The target was a ChbG/HpnK family deacetylase from Deinococcus, modelled from a sequence that may represent one domain of the protein. The binder was a minibinder of 70 residues. Every structure and every effect on binding described here was computed, and none was measured.

Target sequence: MTRLAPPAPSPNPALPALGFSPTDRVVIFHADDLGMTEATVSAYRDLMEVGLLSSASVMLPCAWSPAAVQAARDVPGSDVGVHLTLTSEWDACRWRPLLTPEDPRLVDGAGFFHRRVEDARQADPGTVGRELRAQVDAALAWGLDVTHLDAHMGAAADPRYVREVVELATTRGIPLLYPRFPAAGWQAVGLDAGQAAQAEGLGQVLEQRGFPLVDHLRMLPLDQGGDHAALTLAWLRDLPAGITHFILHPARDTPELRAVASDWAGRVANYEAFRRPELRRAVEGLGVQVIGYGPLRDLLRRKLGGAA

Starting design: MTLQEALDEFLSGELDNEELEFILKQKLEELIREVGDENHPDVIMLRAMYRSPKRGSKSFYIYMFMYRSR

In the starting design, helices 3 and 4 of the binder supplied most of the interface, and helix 1 added a single contact, Leu11 against the target's Gly190. On helix 3, Pro41 lay against the target's Leu231 and Ala234, and Ile44 also packed on Leu231 while its backbone hydrogen-bonded to Gln224. Further along, Arg47 hydrogen-bonded to the target's Gln224 and Arg51 formed a salt bridge with Asp223. Helix 4 began with Lys58, which paired with the target's Asp32 and packed on Met153. Tyr61, Met64 and Phe65 of the binder gathered around the target's Val189, and Phe65 also touched the target's Phe181 and Gly185. Ile62 and Tyr63 packed on the target's Met219, and Met66 reached Arg218 and Trp235. Each candidate below was built from the best design so far, and its edits were carried forward only if it surpassed that design.

The first candidate carried P41V/R51K, and it was predicted to diminish binding. In the best design so far, Pro41 packed on the target's Leu231 and Ala234, while Arg51 paired with Asp223. Valine is still nonpolar and lysine still positively charged, so both edits kept the broad character of the side chains. The model did not settle on a placement for either new residue, so the contacts do not explain the loss, and neither edit can be singled out.

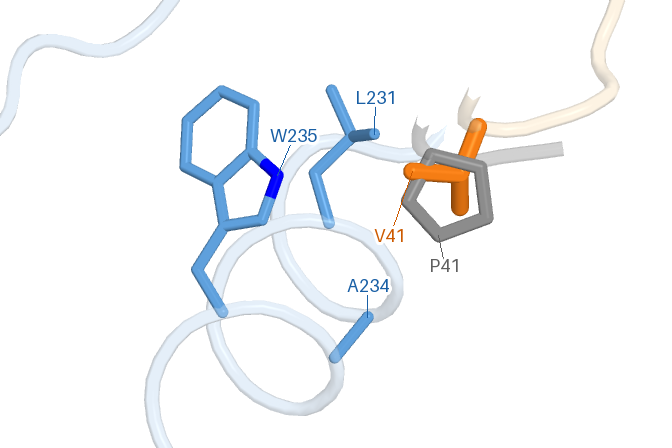
P41V beside the target's Leu231, Ala234 and Trp235, with the old side chain in gray, the new one in orange and the target's residues in blue. Each close-up shows one of several predicted models, with close polar atoms joined by dashes; some don't hold up in repeat predictions, and the text doesn't count them.

With K58N/M66L, the predicted effect was strongly negative. Lys58 had formed a salt bridge with the target's Asp32 and packed on Met153, and Met66 had lain against Arg218 and Trp235. Asparagine carries no charge, and leucine is nonpolar like methionine but shorter. Neither new side chain was placed reliably, so the contacts leave open which edit did the harm.

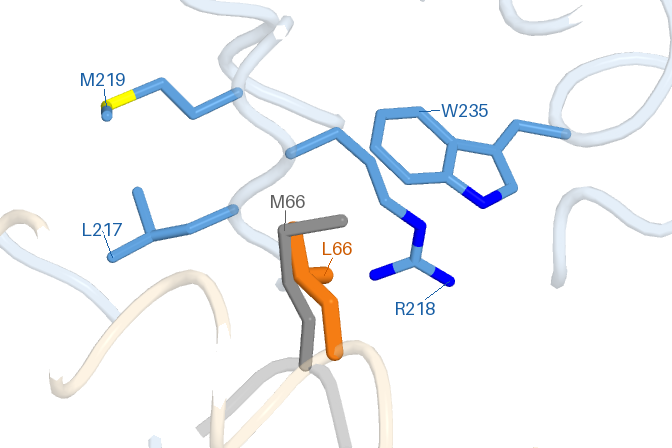
M66L on helix 4 of the binder, near the target's Leu217, Arg218, Met219 and Trp235.

The next candidate, R47N/R55L, was computed to be highly unfavorable. Arg47 had packed on the target's Gln224 and hydrogen-bonded to it, whereas Arg55, in the loop before helix 4, had made no steady contact with the target. Asparagine is polar but much shorter than arginine, so it may have failed to reach Gln224. That is an inference, since the modelled position of both new residues was uncertain.

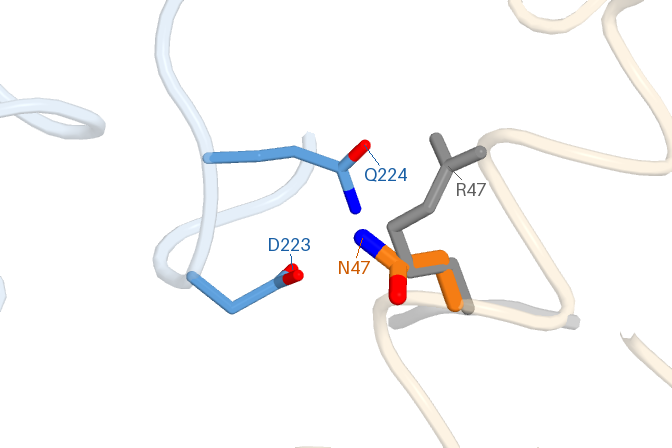
R47N near the target's Asp223 and Gln224, with the variant laid onto the earlier design's pose.

M64F/R70F brought a large predicted loss. Met64 had packed on the target's Val189, while Arg70, at the end of the chain, had touched nothing steadily. Phenylalanine is bulkier and more rigid than methionine, and it may have suited the space beside Val189 poorly. No dependable position was obtained for either phenylalanine, and the two edits were not separated.

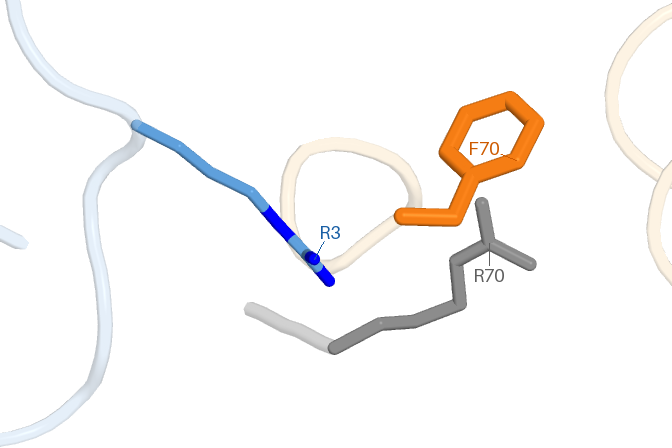
R70F at the end of the binder, near the target's Arg3, with the variant laid onto the earlier design's pose.

I44V/K58P was predicted to boost binding, and both edits were carried forward. Val44 kept the backbone hydrogen bond to the target's Gln224 and the packing on Leu231, and it also touched Pro221. Pro58 gave up the salt bridge with Asp32 but stayed against Met153 and added Gly154. Position 58 is the first residue of helix 4, a place where proline is usually well tolerated, which may be why the exchange did no evident damage. The gain belongs to the pair.

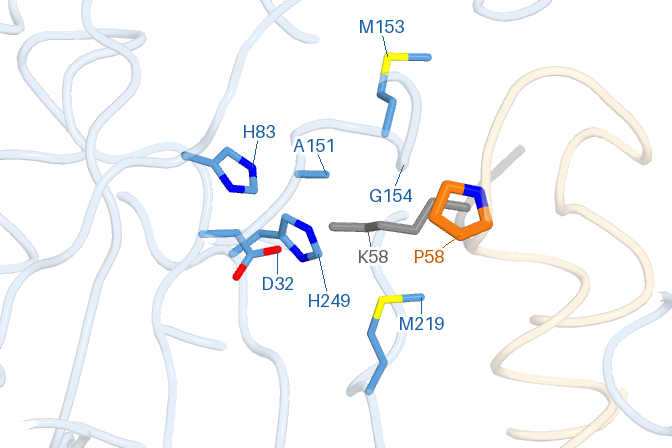
K58P at the start of helix 4, near the target's Asp32, His83, Ala151, Met153, Gly154, Met219 and His249.

For L11I/A48Q, a large loss in binding was predicted. Ile11 was left with only a marginal contact to the target's Gly190, on which Leu11 had packed. Ala48 had scarcely met the target, whereas Gln48 packed on Met219 and Pro221 and its side chain hydrogen-bonded to Asp223 and to the backbone of Leu222. The binder also shifted, and Pro41 lost its packing on Leu231 and Met64 its packing on Val189. The new polar contacts may therefore have come at the expense of nonpolar ones elsewhere.

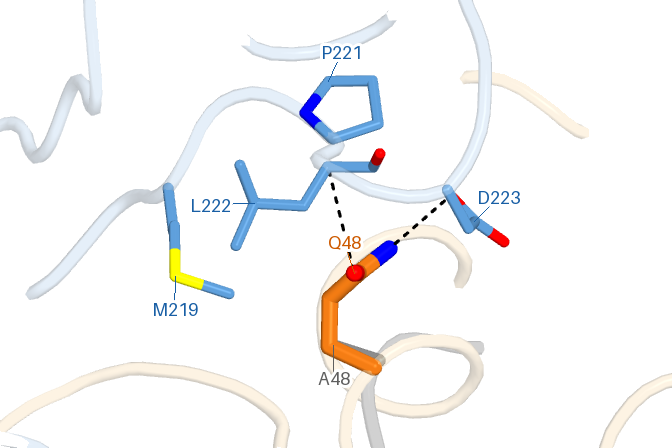
A48Q near the target's Met219, Pro221, Leu222 and Asp223, with the old binder laid onto the new pose.

A48Q/F65K was also computed to be far less favorable than the best design so far. Gln48 packed on the target's Pro221 and hydrogen-bonded to Asp223 and Gln224. Lys65 still packed on Phe181 and Val189, as Phe65 had. On contacts alone this interface looked no poorer than before, so they do not account for the result.

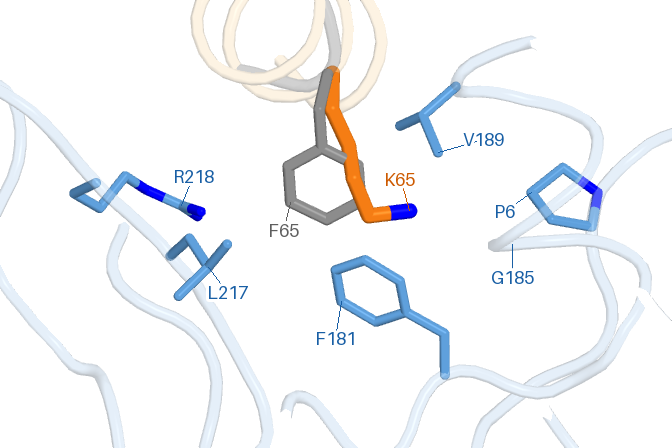
F65K near the target's Pro6, Phe181, Gly185, Val189, Leu217 and Arg218.

A48Q/R51Y was predicted to weaken binding greatly. Arg51 had packed on the target's Asp223, an acidic residue that suits a positively charged partner. Tyrosine has no such charge, which may have contributed to the loss. Neither Gln48 nor Tyr51 was placed with confidence, however, and the share of each edit is unknown.

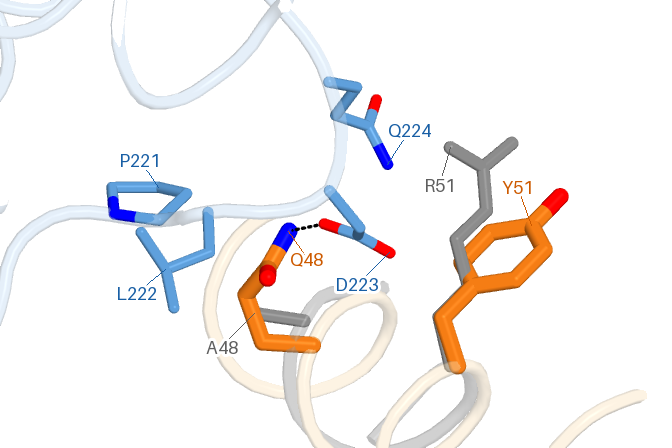
A48Q and R51Y on helix 3, near the target's Pro221, Leu222, Asp223 and Gln224.

In the case of A48M/S57G, the predicted effect was again strongly negative. Ala48 had only grazed the target's Pro221 and Gln224, and Ser57 had only grazed Met153. Methionine is much larger than alanine, and glycine makes a loop more flexible, but the model fixed neither residue in place. The contacts do not show which change mattered.

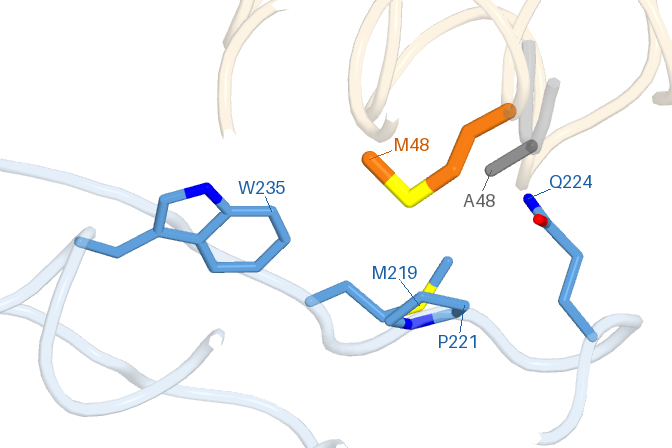
A48M near the target's Met219, Pro221, Gln224 and Trp235.

P41D/Y61F was computed to be highly unfavorable. Pro41 had packed on the target's Leu231 and Ala234, and Tyr61 on Val189. Aspartate places a negative charge where a nonpolar side chain had met two nonpolar residues, a likely source of trouble. Phenylalanine keeps the aromatic ring of tyrosine and drops its hydroxyl, so it was the milder change. Both positions were poorly defined in the model, and the edits were not tested apart.

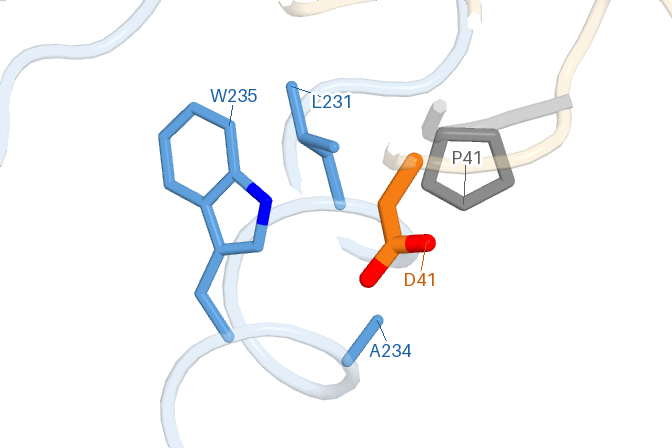
P41D near the target's Leu231, Ala234 and Trp235.

The predicted effect of M45L/F65K was positive, and both edits joined the best design so far. Leu45 packed on the target's Trp235 just as Met45 had, one nonpolar side chain standing in for another. Lys65 kept Phe181 and Val189 and also packed on Gly185. The long carbon chain of lysine can make such contacts despite its charged end, which may explain why the aromatic ring could be spared. Which edit brought the gain was not resolved.

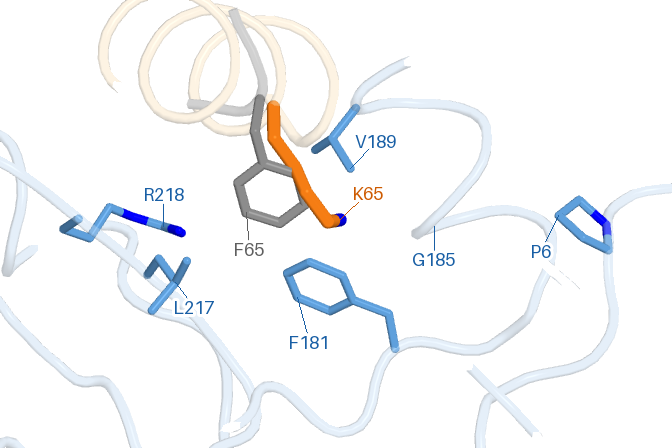
F65K near the target's Pro6, Phe181, Gly185, Val189, Leu217 and Arg218.

L45P/A48G resulted in a large predicted loss. Leu45 had packed on the target's Trp235, and Ala48 had come only marginally close to Gln224. Proline within a helix tends to disrupt it, and glycine loosens it, so helix 3 may have been destabilized. Neither residue was modelled in a trustworthy position, and the effects of the two remain entangled.

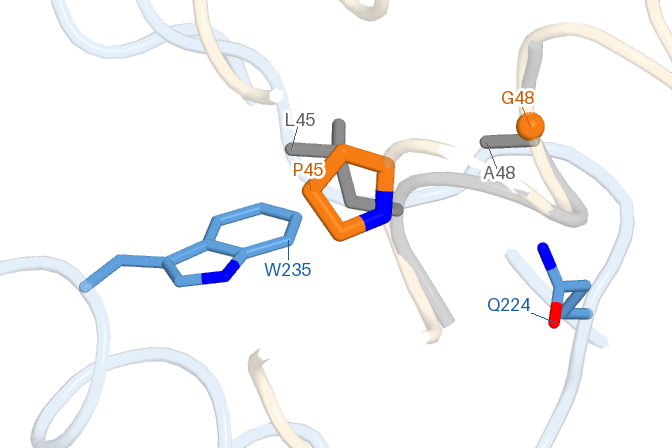
L45P and A48G on helix 3, near the target's Gln224 and Trp235, with the variant laid onto the earlier design's pose.

S59Y/S69D was predicted to improve binding, and both edits were carried forward. Ser59 had hardly met the target's Met219. Tyr59 packed on Met153, Met219, Leu222 and His249, and also hydrogen-bonded to His249. Nearby, Tyr63 gained packing on Pro221 while Ile62 lost Leu217. Residue 69 had no steady contact before or after its edit, so the new interactions point to Tyr59, whose large ring and polar hydroxyl suit this mixed surface. S59Y was not tested alone.

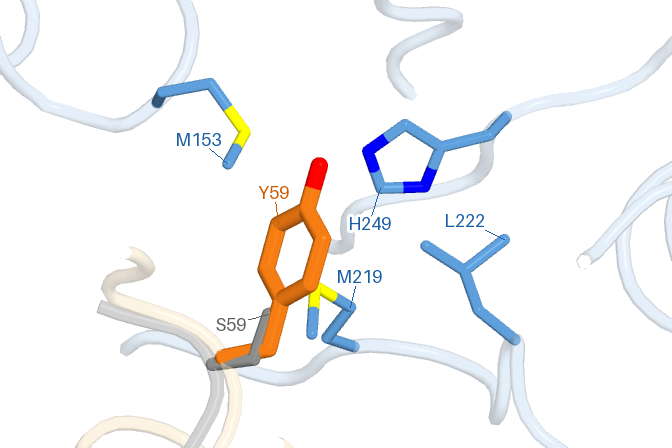
S59Y near the target's Met153, Met219, Leu222 and His249.

A48Q/Y61G was predicted to leave binding about the same, and neither edit was carried forward. Gln48 packed on the target's Pro221 and Asp223, and its side chain hydrogen-bonded to Gln224 and to the backbone of Asp223. Gly61, with no side chain to offer, kept only slight contact with Ala188 and Val189, where Tyr61 had packed on Val189 and Gly190. Elsewhere, Pro58 gained Gly154 and Ile62 gained Leu217, but Arg51 lost its packing on Asp223 and Tyr59 its packing on His249. Gains and losses may have roughly cancelled.

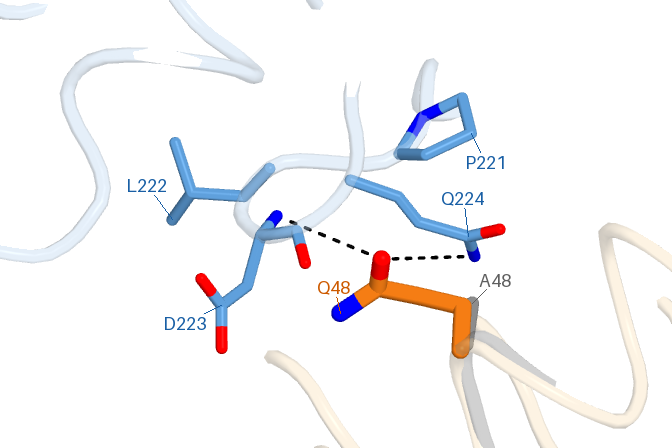
A48Q near the target's Pro221, Leu222, Asp223 and Gln224.

The best design overall was therefore the one that had gained S59Y/S69D, on top of I44V/K58P and M45L/F65K. Its predicted binding was far better than that of the starting design.

Final design: MTLQEALDEFLSGELDNEELEFILKQKLEELIREVGDENHPDVVLLRAMYRSPKRGSPYFYIYMKMYRDR

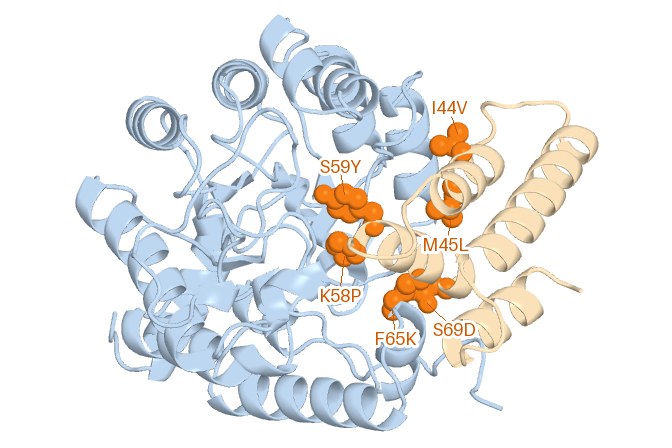
The whole final complex, with the target in pale blue, the binder in pale orange and the side chains that differ from the starting design as orange spheres.

Taken together, the predictions favor a binder that meets this target with two helices. On helix 3, they favor compact nonpolar residues at 41, 44 and 45, facing the target's Leu231, Ala234 and Trp235, and arginines at 47 and 51, facing Gln224 and Asp223. Every candidate that changed 41, 47 or 51 was predicted to be worse, though always with a second edit present. On helix 4, they favor proline at 58, a tyrosine at 59 that can both pack and hydrogen-bond near His249, and nonpolar or aromatic residues at 61 to 64 and 66, against Val189, Met219 and Trp235. The case for tyrosine at 61 is the weakest of these, since glycine there, paired with A48Q, left predicted binding about the same. Position 65 accepted lysine in one pairing but not in another, so its long chain seems usable there without being a proven advantage.

The predictions advise against a negative charge at 41, proline at 45 and the loss of positive charge at 51, with the caution that none of these was isolated. Alanine at 48 remains the safest choice: glutamine there gained polar contacts in several candidates, yet none of them surpassed the best design of its time. More contacts, on this evidence, did not guarantee stronger predicted binding.